Side-chain swaps in a minibinder against an IS110 family transposase

The starting design is an 87-residue minibinder with three helices and three strands. It sits along an exposed strand of its target, an IS110 family transposase from Spirosoma, or possibly one domain of that protein. All structures and outcomes here come from computational prediction, and none has been confirmed by experiment.

Target sequence: MDIRYFVGVDIAKATLDWAVYDGKKIVLQTNTPNTIAGIKTALRLLKTLPDWNPKQAVFCMEHTAPAARRHLQGPLA

Starting design: EKLKEFNKIFRRKFKGGSLVVFLFYDEDDDDYVVEFSNGERFTLKELEKLYKELKKKMKKKGIDDDEYDFEAYLLFLLNLVEALKNQ

A model of the two together, with the target as the first chain:
Amino acid sequence: MDIRYFVGVDIAKATLDWAVYDGKKIVLQTNTPNTIAGIKTALRLLKTLPDWNPKQAVFCMEHTAPAARRHLQGPLA
Amino acid sequence: EKLKEFNKIFRRKFKGGSLVVFLFYDEDDDDYVVEFSNGERFTLKELEKLYKELKKKMKKKGIDDDEYDFEAYLLFLLNLVEALKNQ
């Protein structure tokens, strides 16, 4: 399947910042609590996007933490 | 191409970090997977196992902010996938 949307999520302890890119521009930005309810609210907004299909979306996030590297095993070895 | 262009916008929008995580549907497995920028992929079951192991270690040794942040990160990923599957 072709990817239709790229969803960037900036994760903080209390909040989530969402930004949706359609391949050309940011088409949606929102902020929710970092809770299951907040995630569901964001997903409900995503469903309003043209031709939204969660199987054609990529969610992208960042983590800048040494602990993440300690708990991951990858081709770095 | 489109992923490379998105990374450029994403990093400007969220101010860069050292590790980028992708969550997407894998047609071959008919399930969501998580791929870290180091190329390592995890199924949801593997992520849940990692989350439980991290919590166990933190319970024994106390929590520093870095490990606490990674725990919260894993929990978010698990919650996101659960919500996507129920959508």
């Amino acid at each position: 399947m072709d990817i239709r949307y790229f969803v960037g999520v900036d994760i903080a302890k209390a909040t989530l910042d969402w930004a949706v890119y359609d391949g050309k521009k940011i088409v949606l930005q929102t902020n929710t609590p970092n809770t299951i309810a907040g995630i569901k609210t964001a997903l409900r907004l995503l469903k309003t996007l043209p031709d939204w299909n969660p199987k054609q979306a990529v969610f992208c996030m960042e983590h800048t933490a040494p602990a993440a590297r300690r708990h991951l095993q990858g081709p770095l070895a | 191409e489109k992923l490379k262009e998105f990374n450029k916008i994403f990093r400007r929008k969220f101010k860069g970090g050292s590790l980028v995580v992708f969550l997407f549907y894998d047609e071959d497995d008919d399930d969501y997977v998580v791929e870290f920028s180091n190329g390592e992929r995890f199924t949801l079951k593997e992520l849940e196992k990692l989350y439980k192991e991290l919590k166990k270690k933190m319970k024994k040794k106390g929590i520093d902010d870095d490990e606490y942040d990674f725990e919260a990160y894993l929990l978010f990923l698990l919650n996101l996938v659960e919500a996507l599957k129920n959508q």

The binder's first strand pairs with the target's, with backbone hydrogen bonds from binder Leu19, Val21 and Leu23 to target His63, Met61 and Phe59, respectively. On one side, the binder's first helix lays Phe6 and Phe10 over target Cys60 and its neighbors. On the other, its third helix sets Phe76, Leu80 and Leu84 into a hydrophobic patch that includes target Ile11, Trp18, Leu43 and Phe59. Each trial changes the binder and is compared with the parent sequence, the best design up to that point.

Trial 1. What do L19K in the first strand and D66L, D69Y and L77R in the third helix do together?

Result: They are predicted to diminish binding. Binder Leu19 bonds to the backbone of target His63 and touches Ala68, whereas lysine only grazes the target strand. Binder Leu66 loses the aspartate's hydrogen bond to target Ala67, and Tyr69 reaches target Lys13. Binder Arg77 stays against target Met61, where a charge plausibly fits less well than leucine.

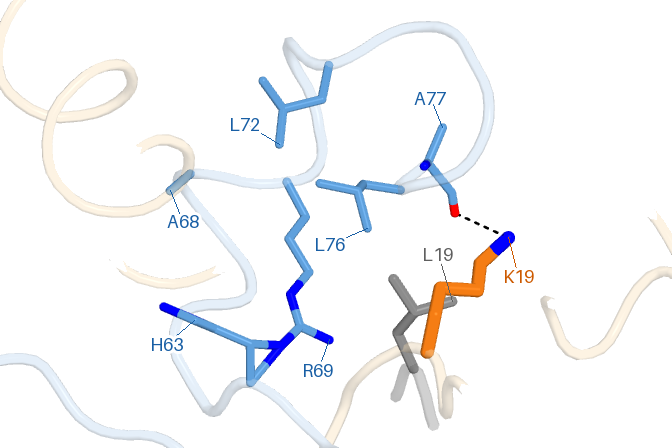
L19K near target His63, Ala68 and Leu72, with the old side chain gray, the new one orange and target residues blue. Here and below, any dashes link polar atoms that lie close in one sampled model; the text counts only contacts that most of the models share.

Trial 2. How does the design respond to K13H in the first helix, F22M in the first strand, and F70Y and L84Y in the third helix?

Result: Predicted affinity decreases. Binder Met22 loses the phenylalanine's contact with target Val58 and Cys60, and Tyr84 leaves target Leu43 and Phe59. Binder Tyr70 keeps target Ala68 but loses His63, while position 13 stays off the interface. The strands pair in a different register, perhaps because those hydrophobic anchors are gone.

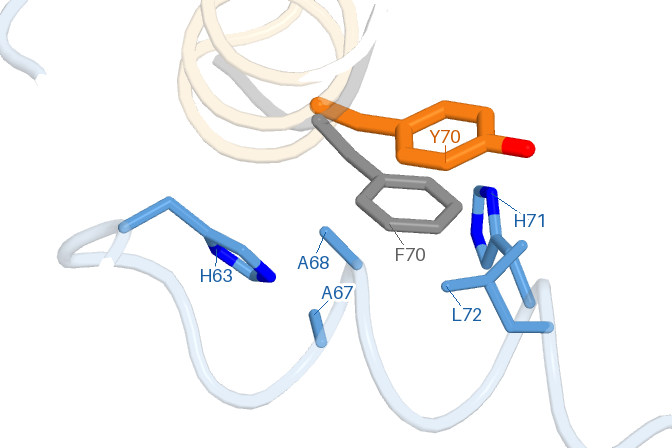
F70Y with target His63, Ala67, Ala68, His71 and Leu72.

Trial 3. What does D69Y do alone?

Result: The calculation sees little difference, so the parent sequence stays. Binder Asp69 only brushes target Lys13 and His63, and tyrosine rests against Lys13 without evident benefit. This suggests that the other swaps account for the loss in trial 1.

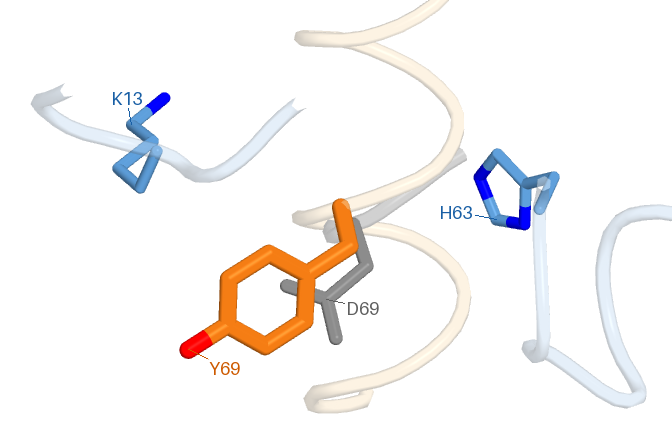
D69Y beside target Lys13 and His63.

Trial 4. What follows from L19F and Y25W in the first strand with A72R and E82I in the third helix?

Result: The set is predicted to boost binding and becomes the parent sequence. Binder Phe19 lies against target Cys60 and Met61, giving up the leucine's backbone bond to His63, while binder Val20 gains one to Met61. Binder Arg72 reaches target Ala12 and Lys13, which alanine does not. Binder Trp25 keeps the tyrosine's contact with target Lys55, and position 82 remains off the interface. Broader surface coverage may explain the gain, though no single swap can be credited.

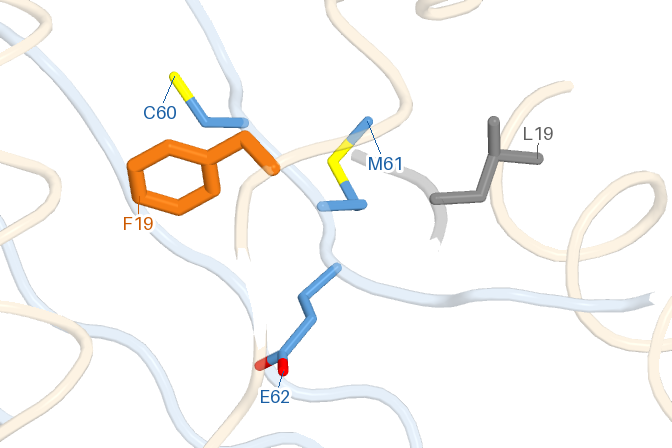
L19F near target Cys60, Met61 and Glu62, with the old binder laid onto the new pose.

Trial 5. How do N38Y in a loop and F76V and L80D in the third helix fare?

Result: The calculation disfavors them. Binder Phe76 fills a pocket of target Val9, Ile11, Leu16, Trp18, Ile39 and Met61, while the smaller valine reaches only Ile11 and Leu16. Binder Asp80 loses the leucine's contact with target Phe59, and Tyr38 loses the asparagine's hydrogen bond to target Gln73. The binder moves, and an underfilled pocket beside a new charge is a likely cause.

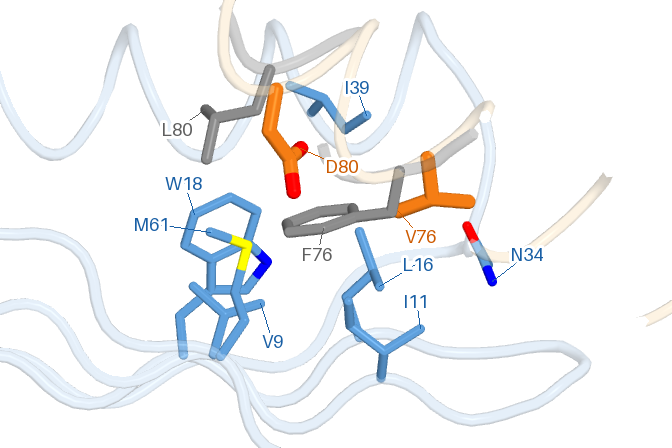
F76V and L80D among target Val9, Ile11, Leu16, Trp18, Ile39 and Met61.

Trial 6. What is the effect of F6E in the first helix?

Result: Predicted affinity is about unchanged, and the swap is not kept. Binder Phe6 touches target Phe6, Tyr21 and Cys60, while glutamate retains only target Phe6. Binder Phe10 and Lys13 pick up target Cys60 and Tyr21, respectively, which may compensate.

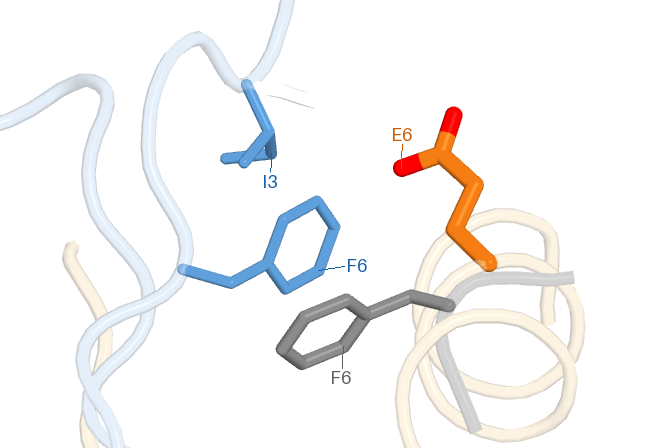
F6E near target Ile3 and Phe6, with the old binder laid onto the new pose.

Trial 7. What happens with F70M in the third helix?

Result: The variant is level with the parent sequence by the score and is set aside. The binder's phenylalanine rests on target Ala67, Ala68 and His71, whereas methionine finds no lasting partner. Those contacts appear dispensable, or are offset as binder Phe19 bonds to the backbone of target His63.

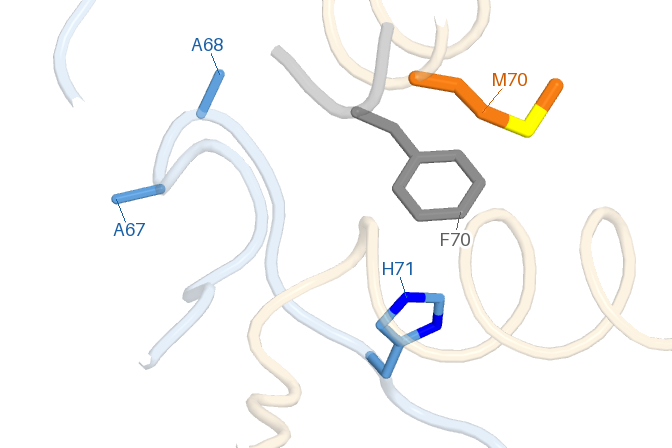
F70M with target Ala67, Ala68 and His71.

Trial 8. What comes of V20L in the first strand with F76W and L84W in the third helix?

Result: This variant is inferior by the score. Binder Leu20 loses the valine's backbone bond to target Met61. Binder Trp76 hydrogen-bonds to target Asn34 but loses Trp18, and Trp84 extends beyond target Leu43 and Phe59 to Trp52, Pro54 and Ala57. The added contacts do not explain the loss, though the extra bulk may disturb the fit.

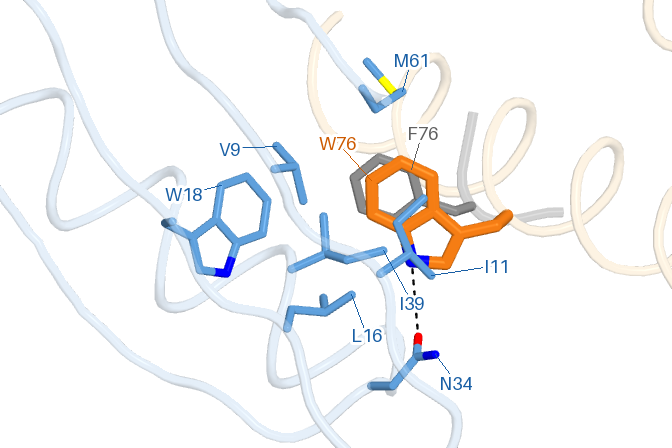
F76W among target Ile11, Leu16, Trp18, Asn34, Ile39 and Met61.

Trial 9. How does the binder fare with L3Y in the first helix, F19Y in the first strand, and E67G and L84R in the third helix?

Result: Predicted affinity decreases sharply. Binder Tyr3 loses the leucine's contact with target Phe6, and Tyr19 moves from target Cys60 and Met61 to His63. Binder Gly67 forfeits a salt bridge to target Arg70 and may loosen the helix. Binder Arg84 bonds to the backbone of target Pro54 but leaves Leu43, plausibly a poor trade at a hydrophobic site.

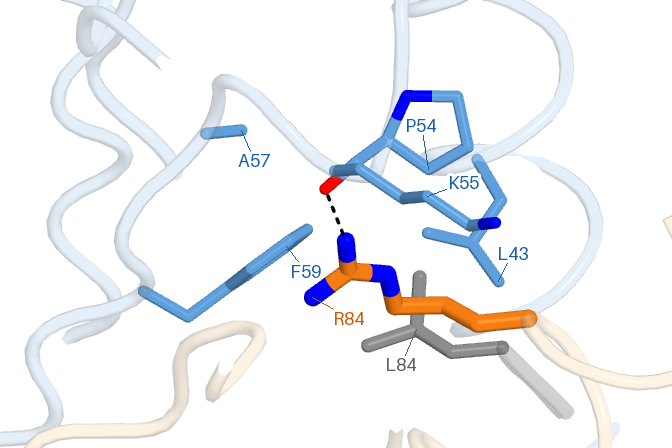
L84R near target Leu43, Pro54 and Phe59.

Trial 10. What do K13G in the first helix, W25Y in the first strand and R72L in the third helix do?

Result: The calculation is indifferent, so the parent sequence stands. Binder Gly13 gives up only a faint contact with target Gln29. Binder Tyr25 meets target Lys55 as tryptophan does, and Leu72 keeps target Lys13 while losing Ala12. Neither Trp25 nor Arg72 seems essential to this parent sequence.

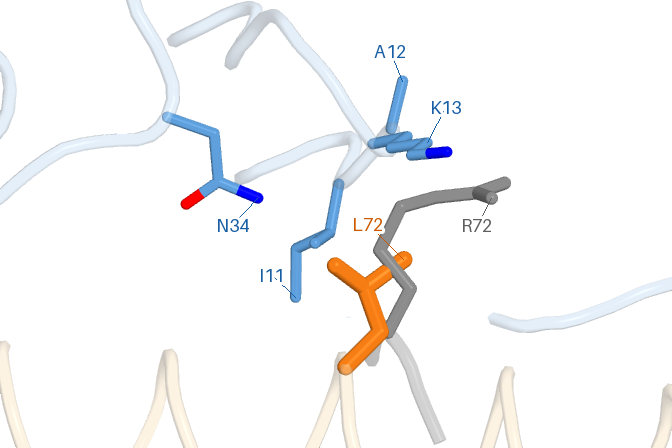
R72L beside target Ile11, Ala12 and Lys13.

Trial 11. What results from F22V in the first strand with Y73I and L77F in the third helix?

Result: The calculation favors the set, and it becomes the parent sequence. Binder Val22 still covers target Val58 and Cys60, and valine generally suits a strand. Binder Ile73 gives up the tyrosine's contacts with target Ile11 and Glu62 but keeps His63 and gains Met61, which Phe77 also touches, as leucine does. The binder resettles, with its Phe19 bonded to the backbone of target His63. A snugger hydrophobic fit around target Met61 is a reasonable inference for the group.

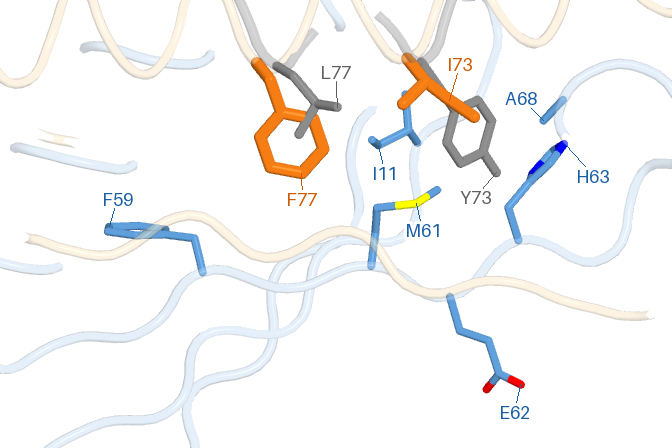
Y73I and L77F around target Phe59, Met61, Glu62 and His63.

Trial 12. What is the outcome of F36E in the second strand with D66L and L84F in the third helix?

Result: They are predicted to diminish binding greatly. Binder Glu36 replaces a ring with a charge beside hydrophobic target Leu72. Binder Leu66 cannot form the aspartate's salt bridge to target Arg70. Binder Phe84 keeps target Leu43 and Phe59 and adds Pro54, so the chemical mismatches at 36 and 66 look the likelier causes.

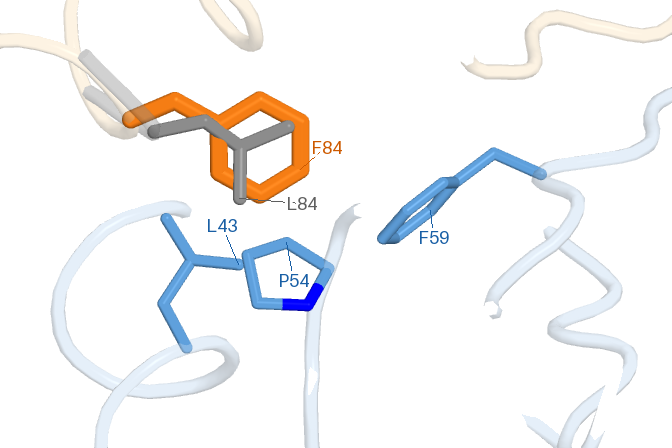
L84F with target Leu43, Pro54 and Phe59.

Trial 13. How do K8I in the first helix, V22D in the first strand, F36E in the second strand and D66A in the third helix perform?

Result: The calculation disfavors the combination. Binder Asp22 loses target Cys60 and puts a charge against Val58, while Glu36 again sits by target Leu72. Binder Ala66 loses target Ala67 and the salt bridge to Arg70, and position 8 has no partner before or after. Acids on hydrophobic surfaces and the missing salt bridge could each contribute.

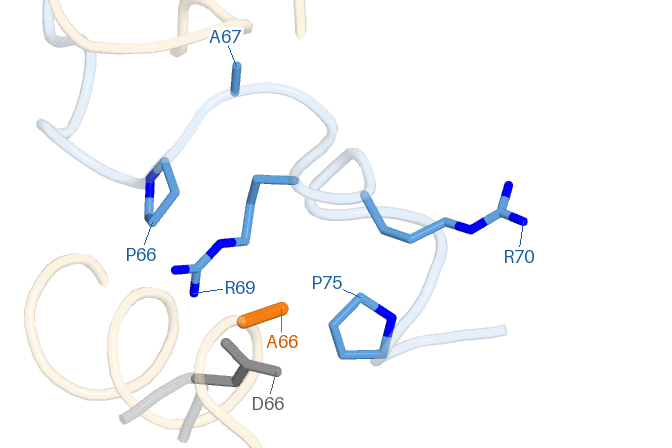
D66A near target Pro66, Ala67, Arg69 and Arg70.

Trial 14. What does F14W in the first helix do?

Result: Predicted affinity increases, and the swap enters the parent sequence. Binder Phe14 touches target Leu72, whereas tryptophan lies over target Gly8 and Glu62. Glycine has no side chain, so it probably leaves room for the broad ring. As the binder readjusts, its Phe6 gains target Val58 and its Gly17 hydrogen-bonds to target Glu62. The gain belongs to this lone swap.

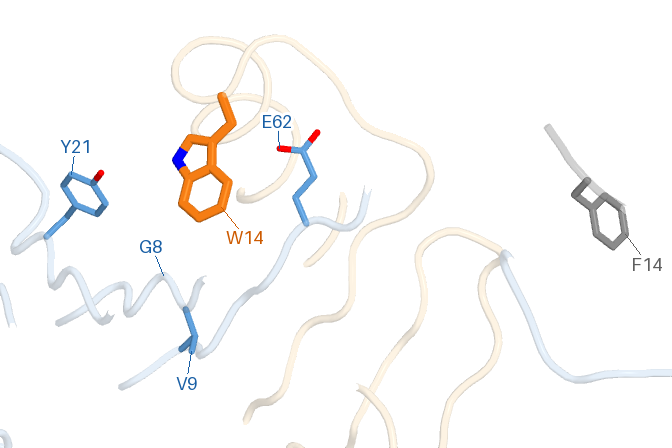
F14W near target Gly8, Val9, Tyr21 and Glu62, with the old binder laid onto the new pose.

Trial 15. What follows from E1S at the amino terminus with K8E and F10Y in the first helix?

Result: Predicted binding hardly moves, and the swaps are dropped. Binder positions 1 and 8 stay away from the target. Binder Tyr10 loses the phenylalanine's contacts with target Phe6 and Gly8, but Ile9 takes up target Phe6, perhaps making up the difference.

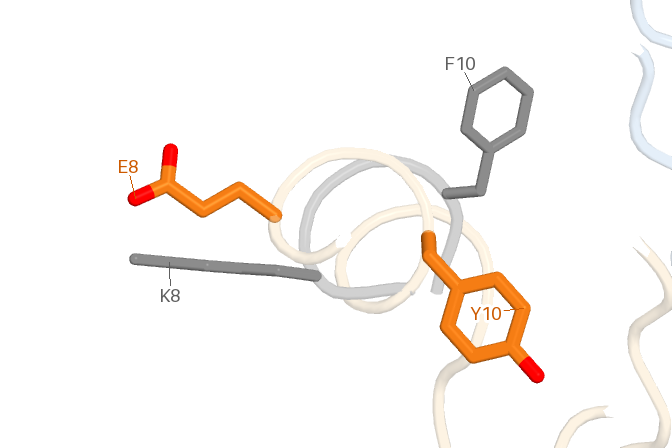
F10Y and K8E, with the old binder laid onto the new pose and no target residue close enough to draw.

Trial 16. How does the design respond to F10W in the first helix with F70H and I73V in the third?

Result: It is inferior to the parent sequence by the score. Binder Trp10 adds target Ala19 and Tyr21 to the phenylalanine's partners. Binder His70 leaves target Gly74 and Pro75 and bonds to the backbone of His71, while the shorter Val73 keeps target Met61 but loses His63. Binder Ser18 and Phe19 lose their backbone bonds to target His63, which may outweigh the new contacts.

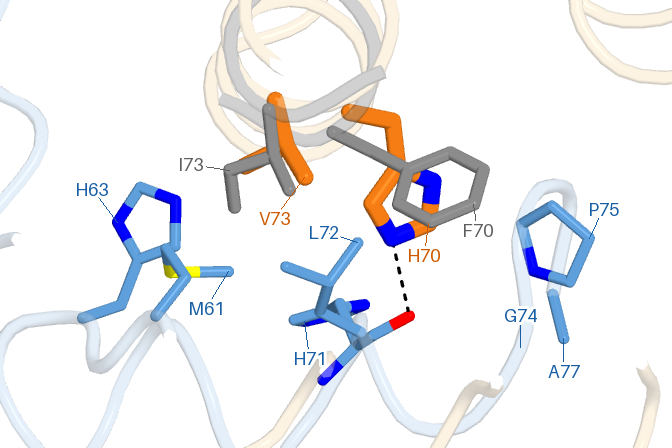
F70H and I73V with target Met61, His63, His71, Leu72 and Pro75.

Trial 17. What comes of R11M in the first helix, Y32N in the second strand, and D66L and E67R in the third helix?

Result: The calculation strongly disfavors them. Binder Met11 loses the arginine's salt bridge to target Glu62. Binder Tyr32, Asp66 and Glu67 only skim the target, and their replacements make no lasting contact. Both acids lie near target Arg69, however, so removing them and adding arginine may spoil the charge match.

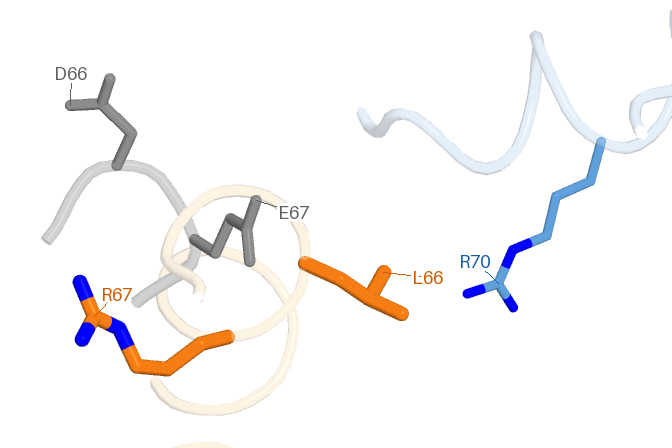
D66L and E67R near target Arg70, with the old binder laid onto the new pose.

Trial 18. What do V22F in the first strand and D69E and R72I in the third helix do?

Result: Predicted affinity decreases. Binder Phe22 touches target Val58 and Cys60 just as valine does. Binder Glu69 keeps the salt bridge to target Arg69 and adds a hydrogen bond to His63, while Ile72 loses the arginine's reach to target Ile11 and Ala12. Since leucine at 72 is tolerated in trial 10, the contacts offer no clear explanation.

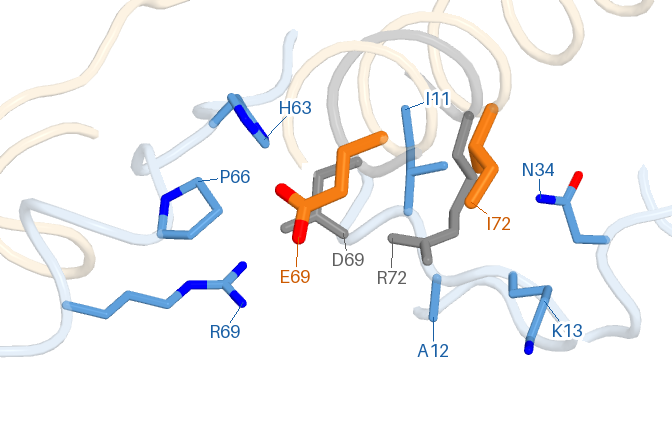
R72I and D69E with target Ile11, Ala12, Lys13, His63 and Arg69.

Trial 19. What is the effect of L23I in the first strand, Y32H in the second strand, L50V in the second helix and R72Y in the third helix?

Result: The variant is far inferior by the score. Binder Ile23 keeps its backbone bond to target Phe59, but its side chain turns from Phe59 to Met61. Binder Tyr72 trades target Ile11 and Ala12 for a hydrogen bond to His63, while positions 32 and 50 make little or no contact either way. Binder Phe6 and Phe10 both lose target Phe6, suggesting a wider disturbance of the fit.

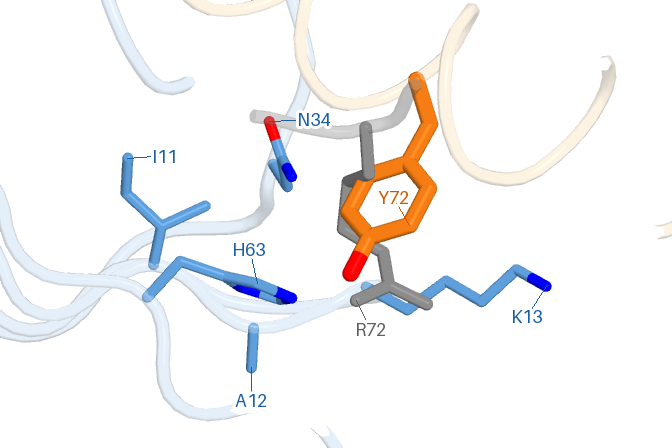
R72Y among target Ile11, Ala12, Lys13 and His63.

The best design overall comes from trial 14 and carries F14W, L19F, F22V, Y25W, A72R, Y73I, L77F and E82I. It is far superior to the starting design by the score, and its interface is predicted with confidence.

Final design: EKLKEFNKIFRRKWKGGSFVVVLFWDEDDDDYVVEFSNGERFTLKELEKLYKELKKKMKKKGIDDDEYDFERILLFFLNLVIALKNQ

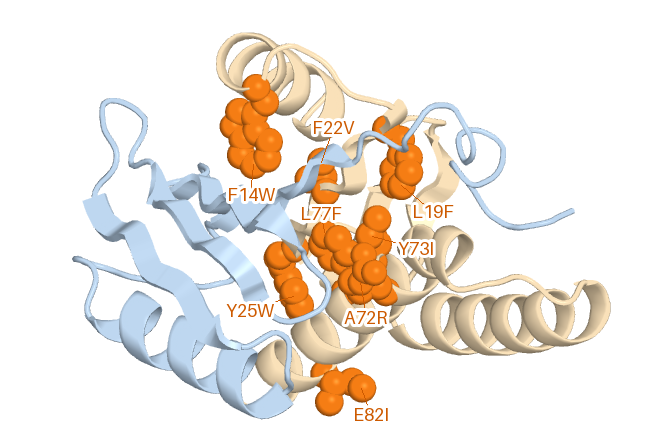
The final complex, with the target pale blue, the binder pale orange and side chains that differ from the start as orange spheres.

For this target, the predictions favor a binder strand that pairs with the backbone of target Phe59, Met61 and His63, with hydrophobic side chains on both sides. The preferred binder has Phe19, Val22 and Leu23 along that strand, Ile73 and Phe77 against target Met61, Phe76 in the pocket by target Ile11 and Trp18, and Leu80 and Leu84 against target Leu43 and Phe59. Tryptophan at binder position 14, over target Gly8, is the one gain traced to a single swap. At the edges, the calculation appears to favor binder Arg11 opposite target Glu62 and acidic side chains near target Arg69 and Arg70. Binder positions 6 and 70 each tolerate a non-aromatic replacement in the parent sequence tested.

The predictions argue against charges at binder positions 22, 36, 77 and 80, resizing Phe76, enlarging Leu84 or removing Asp66, although these warnings all rest on grouped swaps.